# Reading an antibody interface with a DUF721 protein

The target is a bacterial DUF721 domain-containing protein. Its site is a mostly helical surface where hydrophobic side chains lie among glutamates and lysines.

Target sequence: MAAMPASPEKHIGDAIFKLFKALGMKERFEENMALFYWDSTVGKEIARHTEPMKVNQGILFVKVDNDAWRNELTFLKHEIIQKLNEKLGKKTIEEIKFY

The binder is an antibody Fv with a heavy chain (HC) and a light chain (LC).

Starting design: VH: QVQLVQSGAEVKKPGASVKVSCKAFGYTFTKHAMHWVRQAPGQGLEWVGWIGPQLGQTLYAQKFQGRVTMTRDTSISTAYMELSRLRSDDTAVYYCARYSSSRFAFDIWGQGTMVTVSS VL: DIQMTQSPSSVSASVGDRVTIACRASESVITSLNWYQQRPGKAPQLLIYAASNLQSGVPSRFSGSGSGTDFTLTINSLQPEDFATYYCQQSSSFTYTFGGGTKLEIK

Structure prediction before any mutation:
């Protein structure tokens, strides 16, 4: 190949993506990225009171350390979902359950 | 018609506290968070914090943590901001602003309350 | 916290001119970027939300563009009432920060 080859990191990323797609796991990968983006989406203070636990079938489960924040975050739910899906690049999260 | 009407100007000495009120008209008060933003003379806008619409949970900018208290009285659709241990660099116009959760923006602003801290 | 940098800090222009104002975020805010106009002695007013959407009642000579970290506000055919200070503000998280402002003055 006369052109400079792509970096090894790009080849590995493509291979991982193709593997996830081949195993039917693309949606699960995207759902786990929601957990990764939680802190940057809600900010430091809300993140201090919350822990994103899992995503199952478009539902994000978030543990909250007190009742007052749990109820207030339920009001903010639609805004959080929209901001989270913006970072994910598509409508991956459909609902959040705060417990 | 939607509007926010704030309390009048205050002159305070260093070390005192000030409490500014913001009365809401023309919308359901408990459907919107209320934010507070200040502006020192000749300076830009600085976010102070917000009070949530449901249970009144608060979130303050780090700079104000420990000196600011935001409260509300939903029976009269009024939000309050109290700033304690005032110093001269707290001299500013303090605005309340309604948050639009559909626009992620401050869509209605109060007229501002001048707080002057001087010896 | 996300830092917002506006440039220029001031600009002098004539009625009818086209003016652009830049805003840069220290990290991506995607499209969660708003613009406010503040006339002297008045409260700020929402001008543009979500990078490019005009607030109700805002003249079409105003437009916003950008995504990620770099945003612009454009005023086409400047009018006398447009001489004001303009602020960008990010709403990508639940801690909200403003740019330093750009003062637009009549030449």
């Amino acid at each position: 190949m006369a052109a400079m080859p792509a970096s090894p990191e790009k080849h590995i990323g493509d291979a991982i993506f193709k593997l996830f797609k081949a195993l039917g796991m693309k949606e699960r990968f995207e759902e786990n990225m929601a957990l990764f983006y939680w802190d940057s989406t809600v900010g430091k203070e809300i993140a201090r009171h919350t822990e994103p636990m899992k995503v199952n079938q478009g539902i994000l489960f978030v543990k909250v350390d007190n009742d007052a924040w749990r109820n207030e975050l339920t009001f903010l739910k639609h805004e959080i979902i929209q901001k989270l899906n913006e970072k994910l690049g598509k409508k991956t999260i459909e609902e959040i359950k705060f417990y | 018609q939607v509007q926010l009407v704030q309390s009048g100007a205050e002159v305070k000495k260093p070390g005192a506290s000030v409490k500014v009120s913001c009365k809401a008209f023309g919308y359901t008060f408990t459907k919107h968070a209320m934010h507070w933003v200040r502006q020192a003379p000749g300076q830009g806008l600085e976010w102070v914090g917000w009070i949530g619409p449901q249970l009144g949970q608060t979130l303050y900018a780090q700079k104000f943590q420990g000196r600011v208290t935001m409260t509300r009285d939903t029976s009269i659709s009024t939000a309050y901001m109290e700033l304690s241990r005032l110093r001269s660099d707290d001299t500013a116009v303090y605005y309340c602003a309604r948050y639009s959760s559909s626009r992620f923006a401050f869509d209605i602003w109060g007229q501002g309350t001048m707080v002057t801290v001087s010896s | 916290d996300i830092q917002m940098t506006q440039s220029p800090s001031s600009v002098s222009a004539s009625v009818g001119d086209r003016v652009t104002i830049a805003c840069r975020a220290s990290e991506s805010v995607i499209t969660s970027l708003n613009w406010y106009q503040q006339r002297p002695g008045k409260a700020p007013q929402l001008l543009i939300y979500a990078a490019s959407n005009l607030q109700s009642g805002v003249p079409s000579r105003f437009s916003g563009s950008g995504s990620g970290t770099d945003f612009t506000l454009t005023i086409n055919s400047l009018q006398p009432e447009d001489f004001a200070t303009y602020y960008c503000q990010q709403s990508s998280s639940f801690t909200y920060t403003f740019g330093g402002g750009t003062k637009l003055e009549i030449k």

Numbering runs sequentially along each chain, and binder residues always carry HC or LC. However plausible they seem, all structures and binding effects here are computed, not measured. Each design is built on and compared with the best so far, called the reference.

## 1. LC position 30

What follows from I to S at LC position 30?

The modelled interface deteriorates, and the starting design remains the reference. LC I30, in CDR-L1, rests against target E86 and K87, whereas the serine design has no reliable pose. Isoleucine probably covers the hydrocarbon stems of these charged residues in a way that small, polar serine cannot.

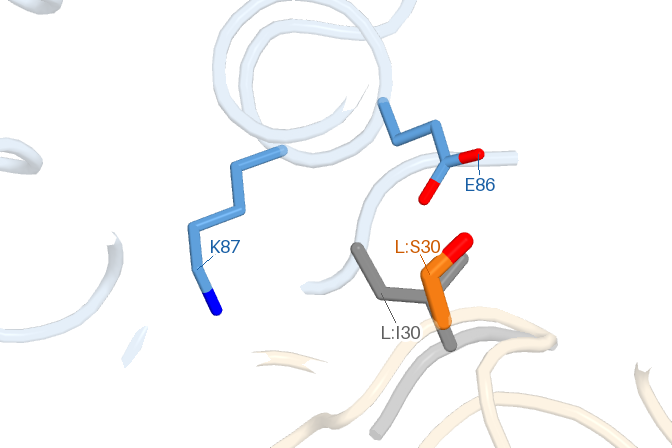
I to S at LC position 30 near target E86 and K87, with the old side chain gray, the new one orange and target residues blue. Only one of the repeated predictions is pictured each time, with dashes for its possible hydrogen bonds; the text goes by what most predictions agree on, which may be fewer bonds.

## 2. HC positions 50 and 52, LC position 94

How does a design fare with W to V at HC position 50, G to E at HC position 52 and F to W at LC position 94?

It underperforms badly in silico and is dropped. In the reference, HC W50 meets target W69, HC G52 grazes target E72, and LC F94 nestles among target V42, I46, L76, E79 and I80. The new pose is uncertain. Lost aromatic packing, charge repulsion and crowding are all possible, but cannot be separated.

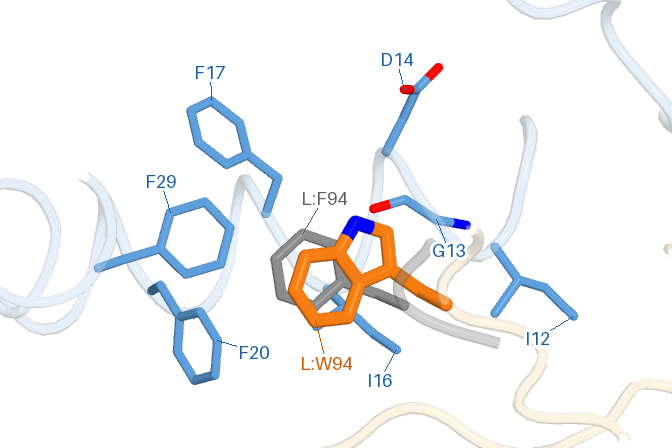
F to W at LC position 94, with the old binder overlaid on the new pose and target I16, F17, F20 and F29 among the residues drawn.

## 3. HC position 101

What does S to Q at HC position 101 do?

Predicted binding is essentially unchanged, so the serine stays. HC S101, in CDR-H3, brushes target E79. Glutamine also reaches toward target F75 and L76, but apparently too lightly to matter.

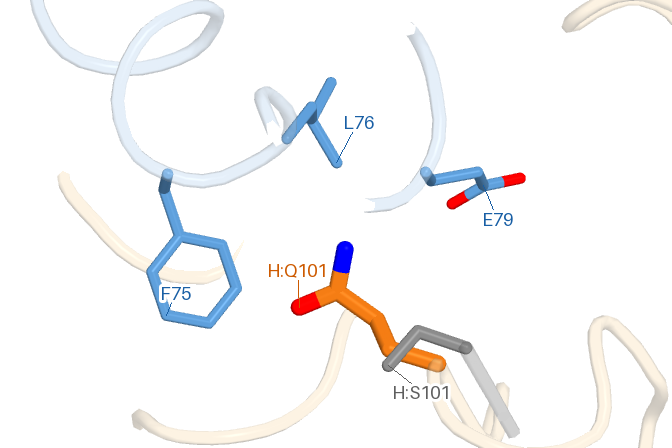
S to Q at HC position 101, beside target F75, L76 and E79.

## 4. HC positions 99 and 104, LC position 92

What happens with Y to R at HC position 99, F to Y at HC position 104 and S to Y at LC position 92?

The design is predicted to bind much more weakly, and the reference stands. There, HC Y99 packs against and hydrogen-bonds to target E79, HC F104 lies along target E79, Q82 and K83, and LC S92 sits at the fringe. Arginine might seem a natural partner for glutamate, but it gives up a packing ring. With no dependable pose, no single substitution can be blamed.

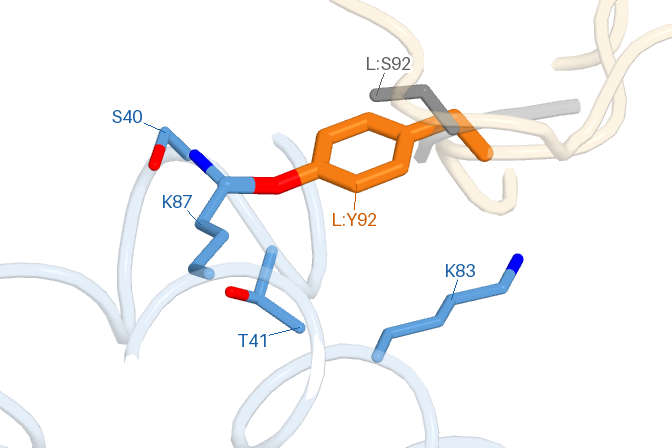
S to Y at LC position 92, with target S40, T41, K83 and K87.

## 5. HC positions 57, 59 and 104

What comes of Q to T at HC position 57, L to N at HC position 59 and F to Y at HC position 104?

The modelled interface improves, and all three enter the reference. HC T57, in CDR-H2, keeps glutamine's packing against target W69 and E72 and its backbone hydrogen bond to E72. It adds contact with target A68 and a side-chain hydrogen bond to E72, whose carboxylate suits a hydroxyl donor.

HC N59 retains target E45 but loses I46. HC Y104 still covers target E79 and Q82, trading contact with K83 for a hydrogen bond to Q82. The new bonds plausibly outweigh the lost packing, though the credit belongs to the set.

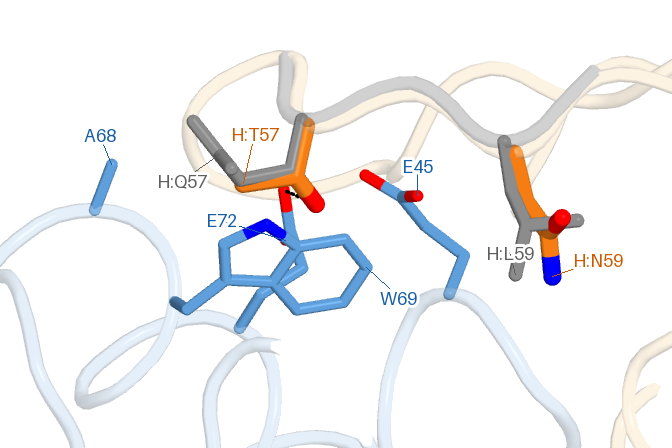
Q to T at HC position 57 and L to N at HC position 59, with the old binder overlaid on the new pose near target E45, A68, W69 and E72.

## 6. HC positions 55, 57 and 59

How does CDR-H2 respond to L to N at HC position 55, T to M at HC position 57 and N to H at HC position 59?

The modelled interface deteriorates sharply, so none is kept. In the reference, HC L55 touches target A68 and N71, HC T57 bonds to target E72, and HC N59 meets target E45. The new design cannot be placed reliably. Methionine's lack of a hydroxyl is one possible cause, but either neighbouring substitution could contribute.

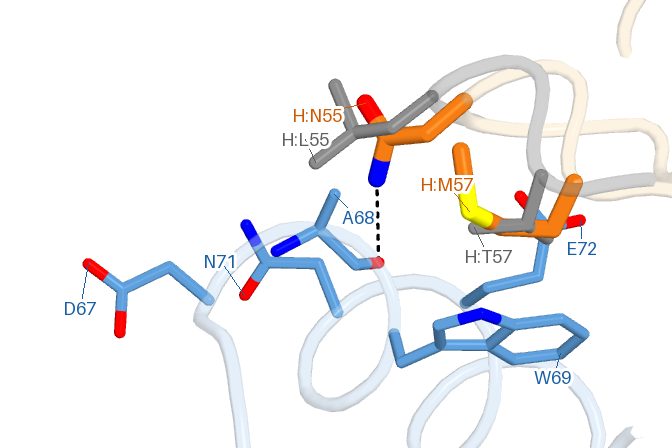
T to M at HC position 57 and L to N at HC position 55, with target D67, A68, W69, N71 and E72.

## 7. HC position 104

What is the effect of Y to I at HC position 104?

Far weaker binding is predicted, and tyrosine is retained. HC Y104 lies against target E79 and Q82 and hydrogen-bonds to the latter, while isoleucine yields no trustworthy pose. Both phenylalanine and tyrosine pack here, which suggests that the flat ring matters, and perhaps the hydroxyl too.

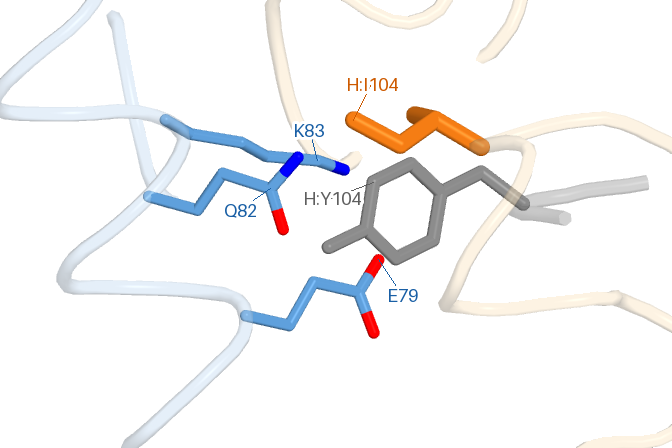
Y to I at HC position 104, with target E79, Q82 and K83.

## 8. HC positions 54 and 101, LC position 93

Where does a design stand with Q to N at HC position 54, S to I at HC position 101 and S to I at LC position 93?

It greatly underperforms the reference in silico and is set aside. Beforehand, HC S101 has no lasting contact and LC S93 only skims target S40, T41, G43 and K83. HC Q54 contacts target E72 and F75 in the starting model. No convincing pose emerges afterwards, and the contacts leave the cause open.

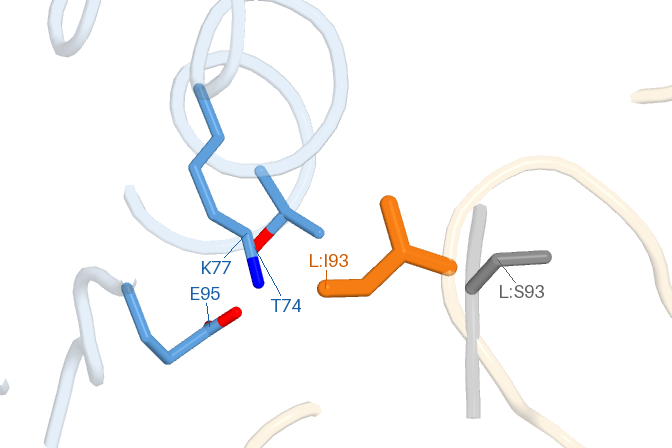
S to I at LC position 93, with the old binder overlaid on the new pose and target T74, K77 and E95 drawn.

## 9. HC position 57

How does T to L at HC position 57 turn out?

This design is predicted to bind far more weakly, so threonine stays. HC T57 fits against target A68, W69 and E72, but the leucine complex is uncertain. Leucine's side chain cannot hydrogen-bond to target E72, and its branched bulk may fit poorly beside that charge.

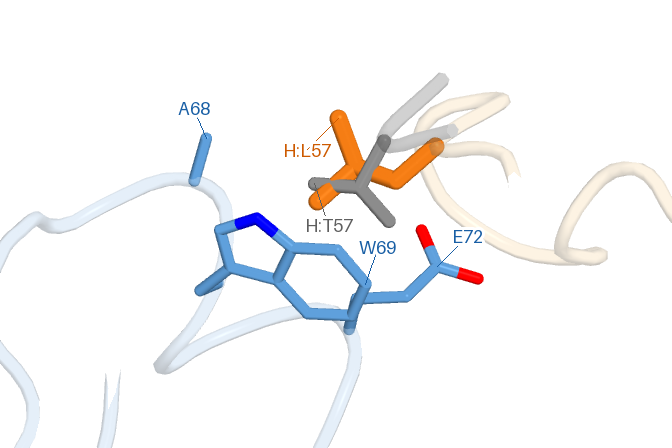
T to L at HC position 57, with target A68, W69 and E72.

## 10. HC position 33

What results from A to L at HC position 33?

The design outperforms the reference in silico and replaces it. HC A33, in CDR-H1, makes no sustained contact, whereas leucine reaches target L76. The longer side chain probably fills a gap and buries hydrophobic surface.

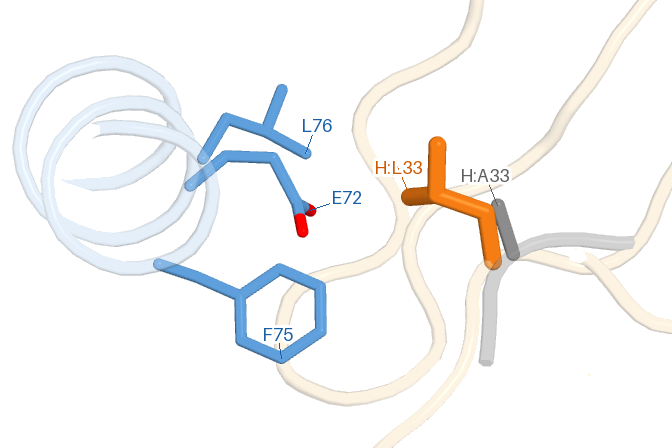
A to L at HC position 33, with target E72, F75 and L76.

## 11. HC positions 31 and 33, LC position 93

What happens with K to W at HC position 31, L to F at HC position 33 and S to H at LC position 93?

The modelled interface deteriorates severely, leaving the reference in place. HC W31 only grazes target F75, as lysine does, and HC F33 still meets target L76. LC H93 even turns glancing contact into a hydrogen bond to the backbone of target S40. These contacts do not explain the loss, although the larger side chains might strain the loops.

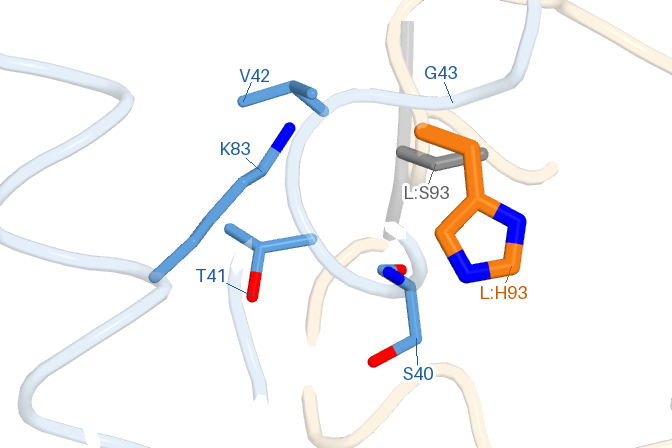
S to H at LC position 93, with target S40, T41, V42, G43 and K83.

## 12. HC position 57

What does T to I at HC position 57 do?

Predicted binding is much weaker, and the substitution is rejected. Isoleucine branches like threonine but lacks the hydroxyl that bonds to target E72. Its pose is unreliable, so packing against target A68 and W69 cannot be judged. Similar shape appears to be insufficient.

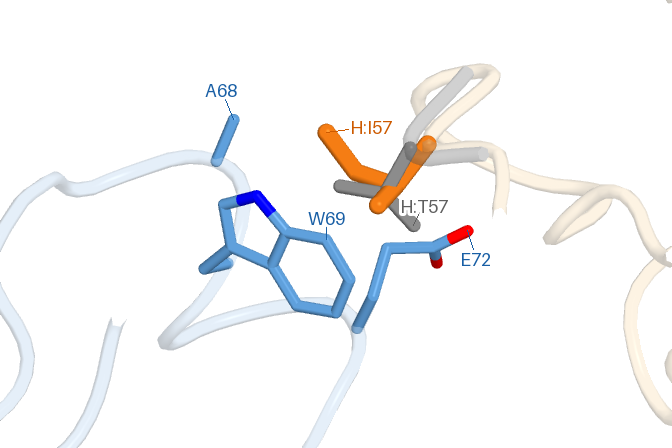
T to I at HC position 57, with target A68, W69 and E72.

## 13. HC position 55

How does L to Y at HC position 55 fare?

The design is predicted to bind far more tightly and becomes the reference. HC L55 contacts target A68 and N71, while tyrosine lies against N71 and E72. No new hydrogen bond appears, so the gain may come from a broad ring covering this polar patch better than leucine does.

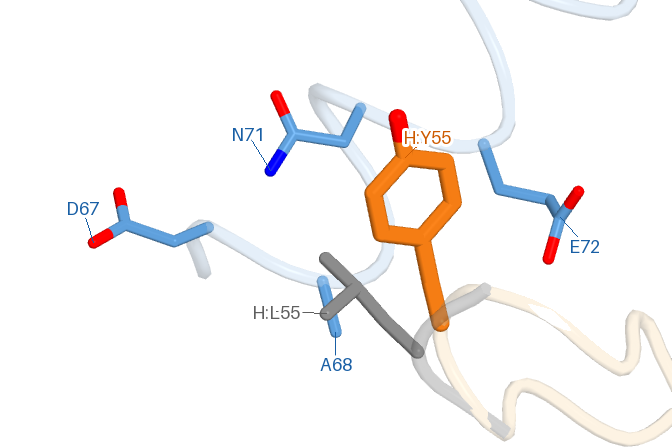
L to Y at HC position 55, with target D67, A68, N71 and E72.

## 14. HC positions 55, 99 and 104

What follows from Y to R at HC position 55, Y to E at HC position 99 and Y to E at HC position 104?

In silico the design underperforms by a wide margin, and the tyrosines remain. HC Y55 covers target N71 and E72, while HC Y99 and HC Y104 both meet target E79. The charged design has no credible pose. It loses these rings, and its glutamates would probably repel target E79, though each substitution's share is unknown.

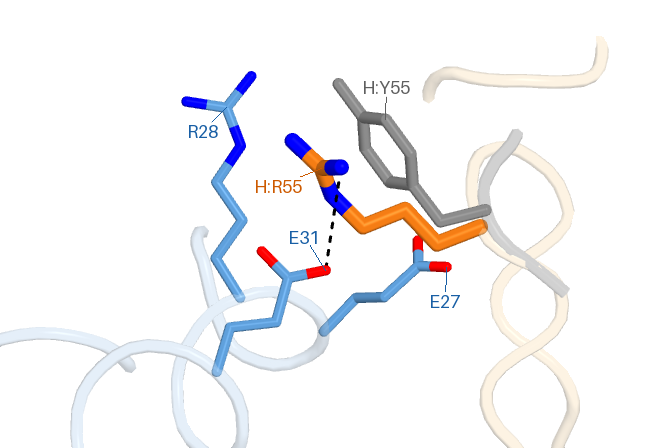
Y to R at HC position 55, with the old binder overlaid on the new pose and target E27, R28 and E31 drawn.

## 15. LC position 91

What is the effect of S to W at LC position 91?

The modelled interface deteriorates greatly, so serine is kept. Tryptophan preserves this CDR-L3 position's backbone hydrogen bond to target K83, and both it and LC F94 gain packing against that lysine. However, HC L33 no longer packs against target L76, nor HC Y99 against target E79. The large ring seems to shift the binder, gaining local contact at a greater cost elsewhere.

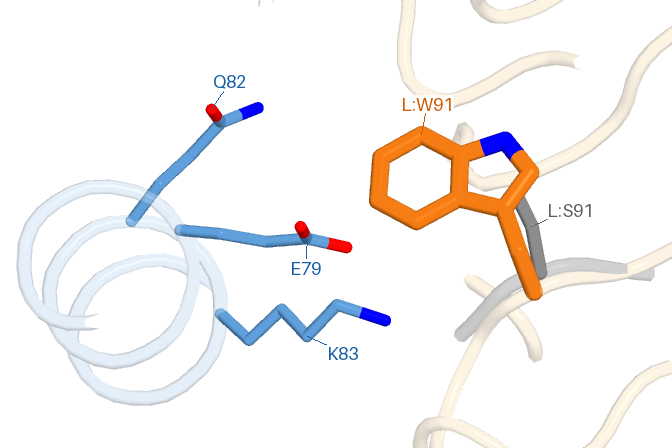
S to W at LC position 91, with target E79, Q82 and K83.

## 16. HC position 57

With HC Y55 now present, how does T to I at HC position 57 turn out?

Weaker binding is predicted, and the reference holds. Isoleucine keeps the packing against target A68, W69 and E72, but the hydrogen bond to E72 disappears and HC W50 loses its packing against target W69. The penalty is smaller than in design 12, perhaps because HC Y55 steadies the loop, but both results point to a role for the hydroxyl.

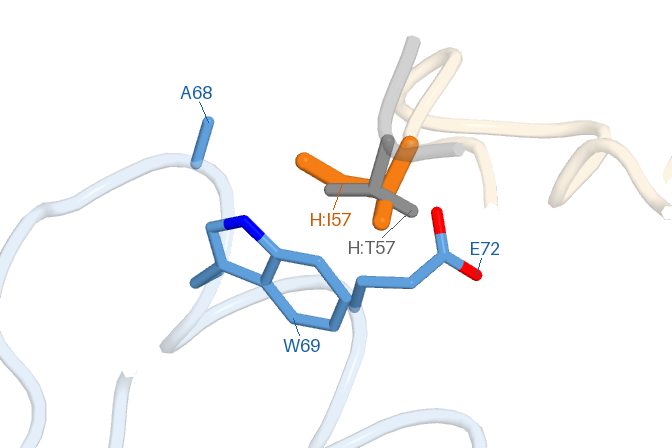
T to I at HC position 57, beside target A68, W69 and E72.

## What the target wants

Design 13 is the best overall, far outperforming the start in silico with a confidently modelled interface. It carries the substitutions from designs 5, 10 and 13.

Final design: VH: QVQLVQSGAEVKKPGASVKVSCKAFGYTFTKHLMHWVRQAPGQGLEWVGWIGPQYGTTNYAQKFQGRVTMTRDTSISTAYMELSRLRSDDTAVYYCARYSSSRYAFDIWGQGTMVTVSS VL: DIQMTQSPSSVSASVGDRVTIACRASESVITSLNWYQQRPGKAPQLLIYAASNLQSGVPSRFSGSGSGTDFTLTINSLQPEDFATYYCQQSSSFTYTFGGGTKLEIK

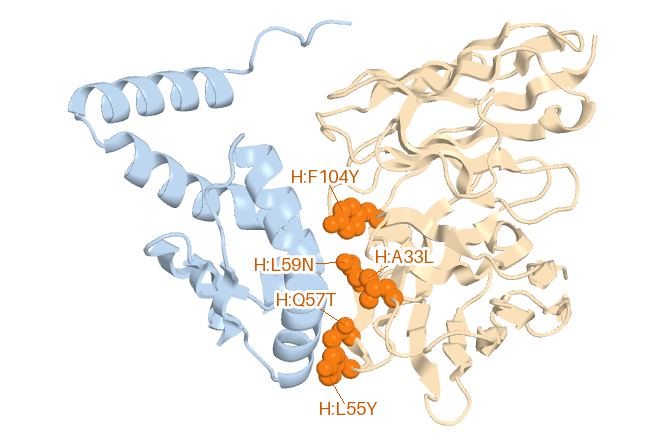
The whole final complex, with the target pale blue, the binder pale orange and side chains that differ from the start as orange spheres.

The predictions favor hydrophobic packing from HC L33 and LC F94 around target L76, HC W50 against target W69, and LC I30 along target E86 and K87. Around target E72, they favor a ring at HC position 55 and a small hydroxyl-bearing side chain at HC position 57. HC Y99 and HC Y104 supply rings and hydrogen bonds for target E79 and Q82. HC N59 meets target E45, though its own contribution is untested.

The models also favor keeping LC position 91 small, with its backbone bonded to target K83. They disfavor aliphatic replacements at HC positions 57 and 104, exchanging the contact tyrosines together for charged residues, and bulk that displaces existing packing.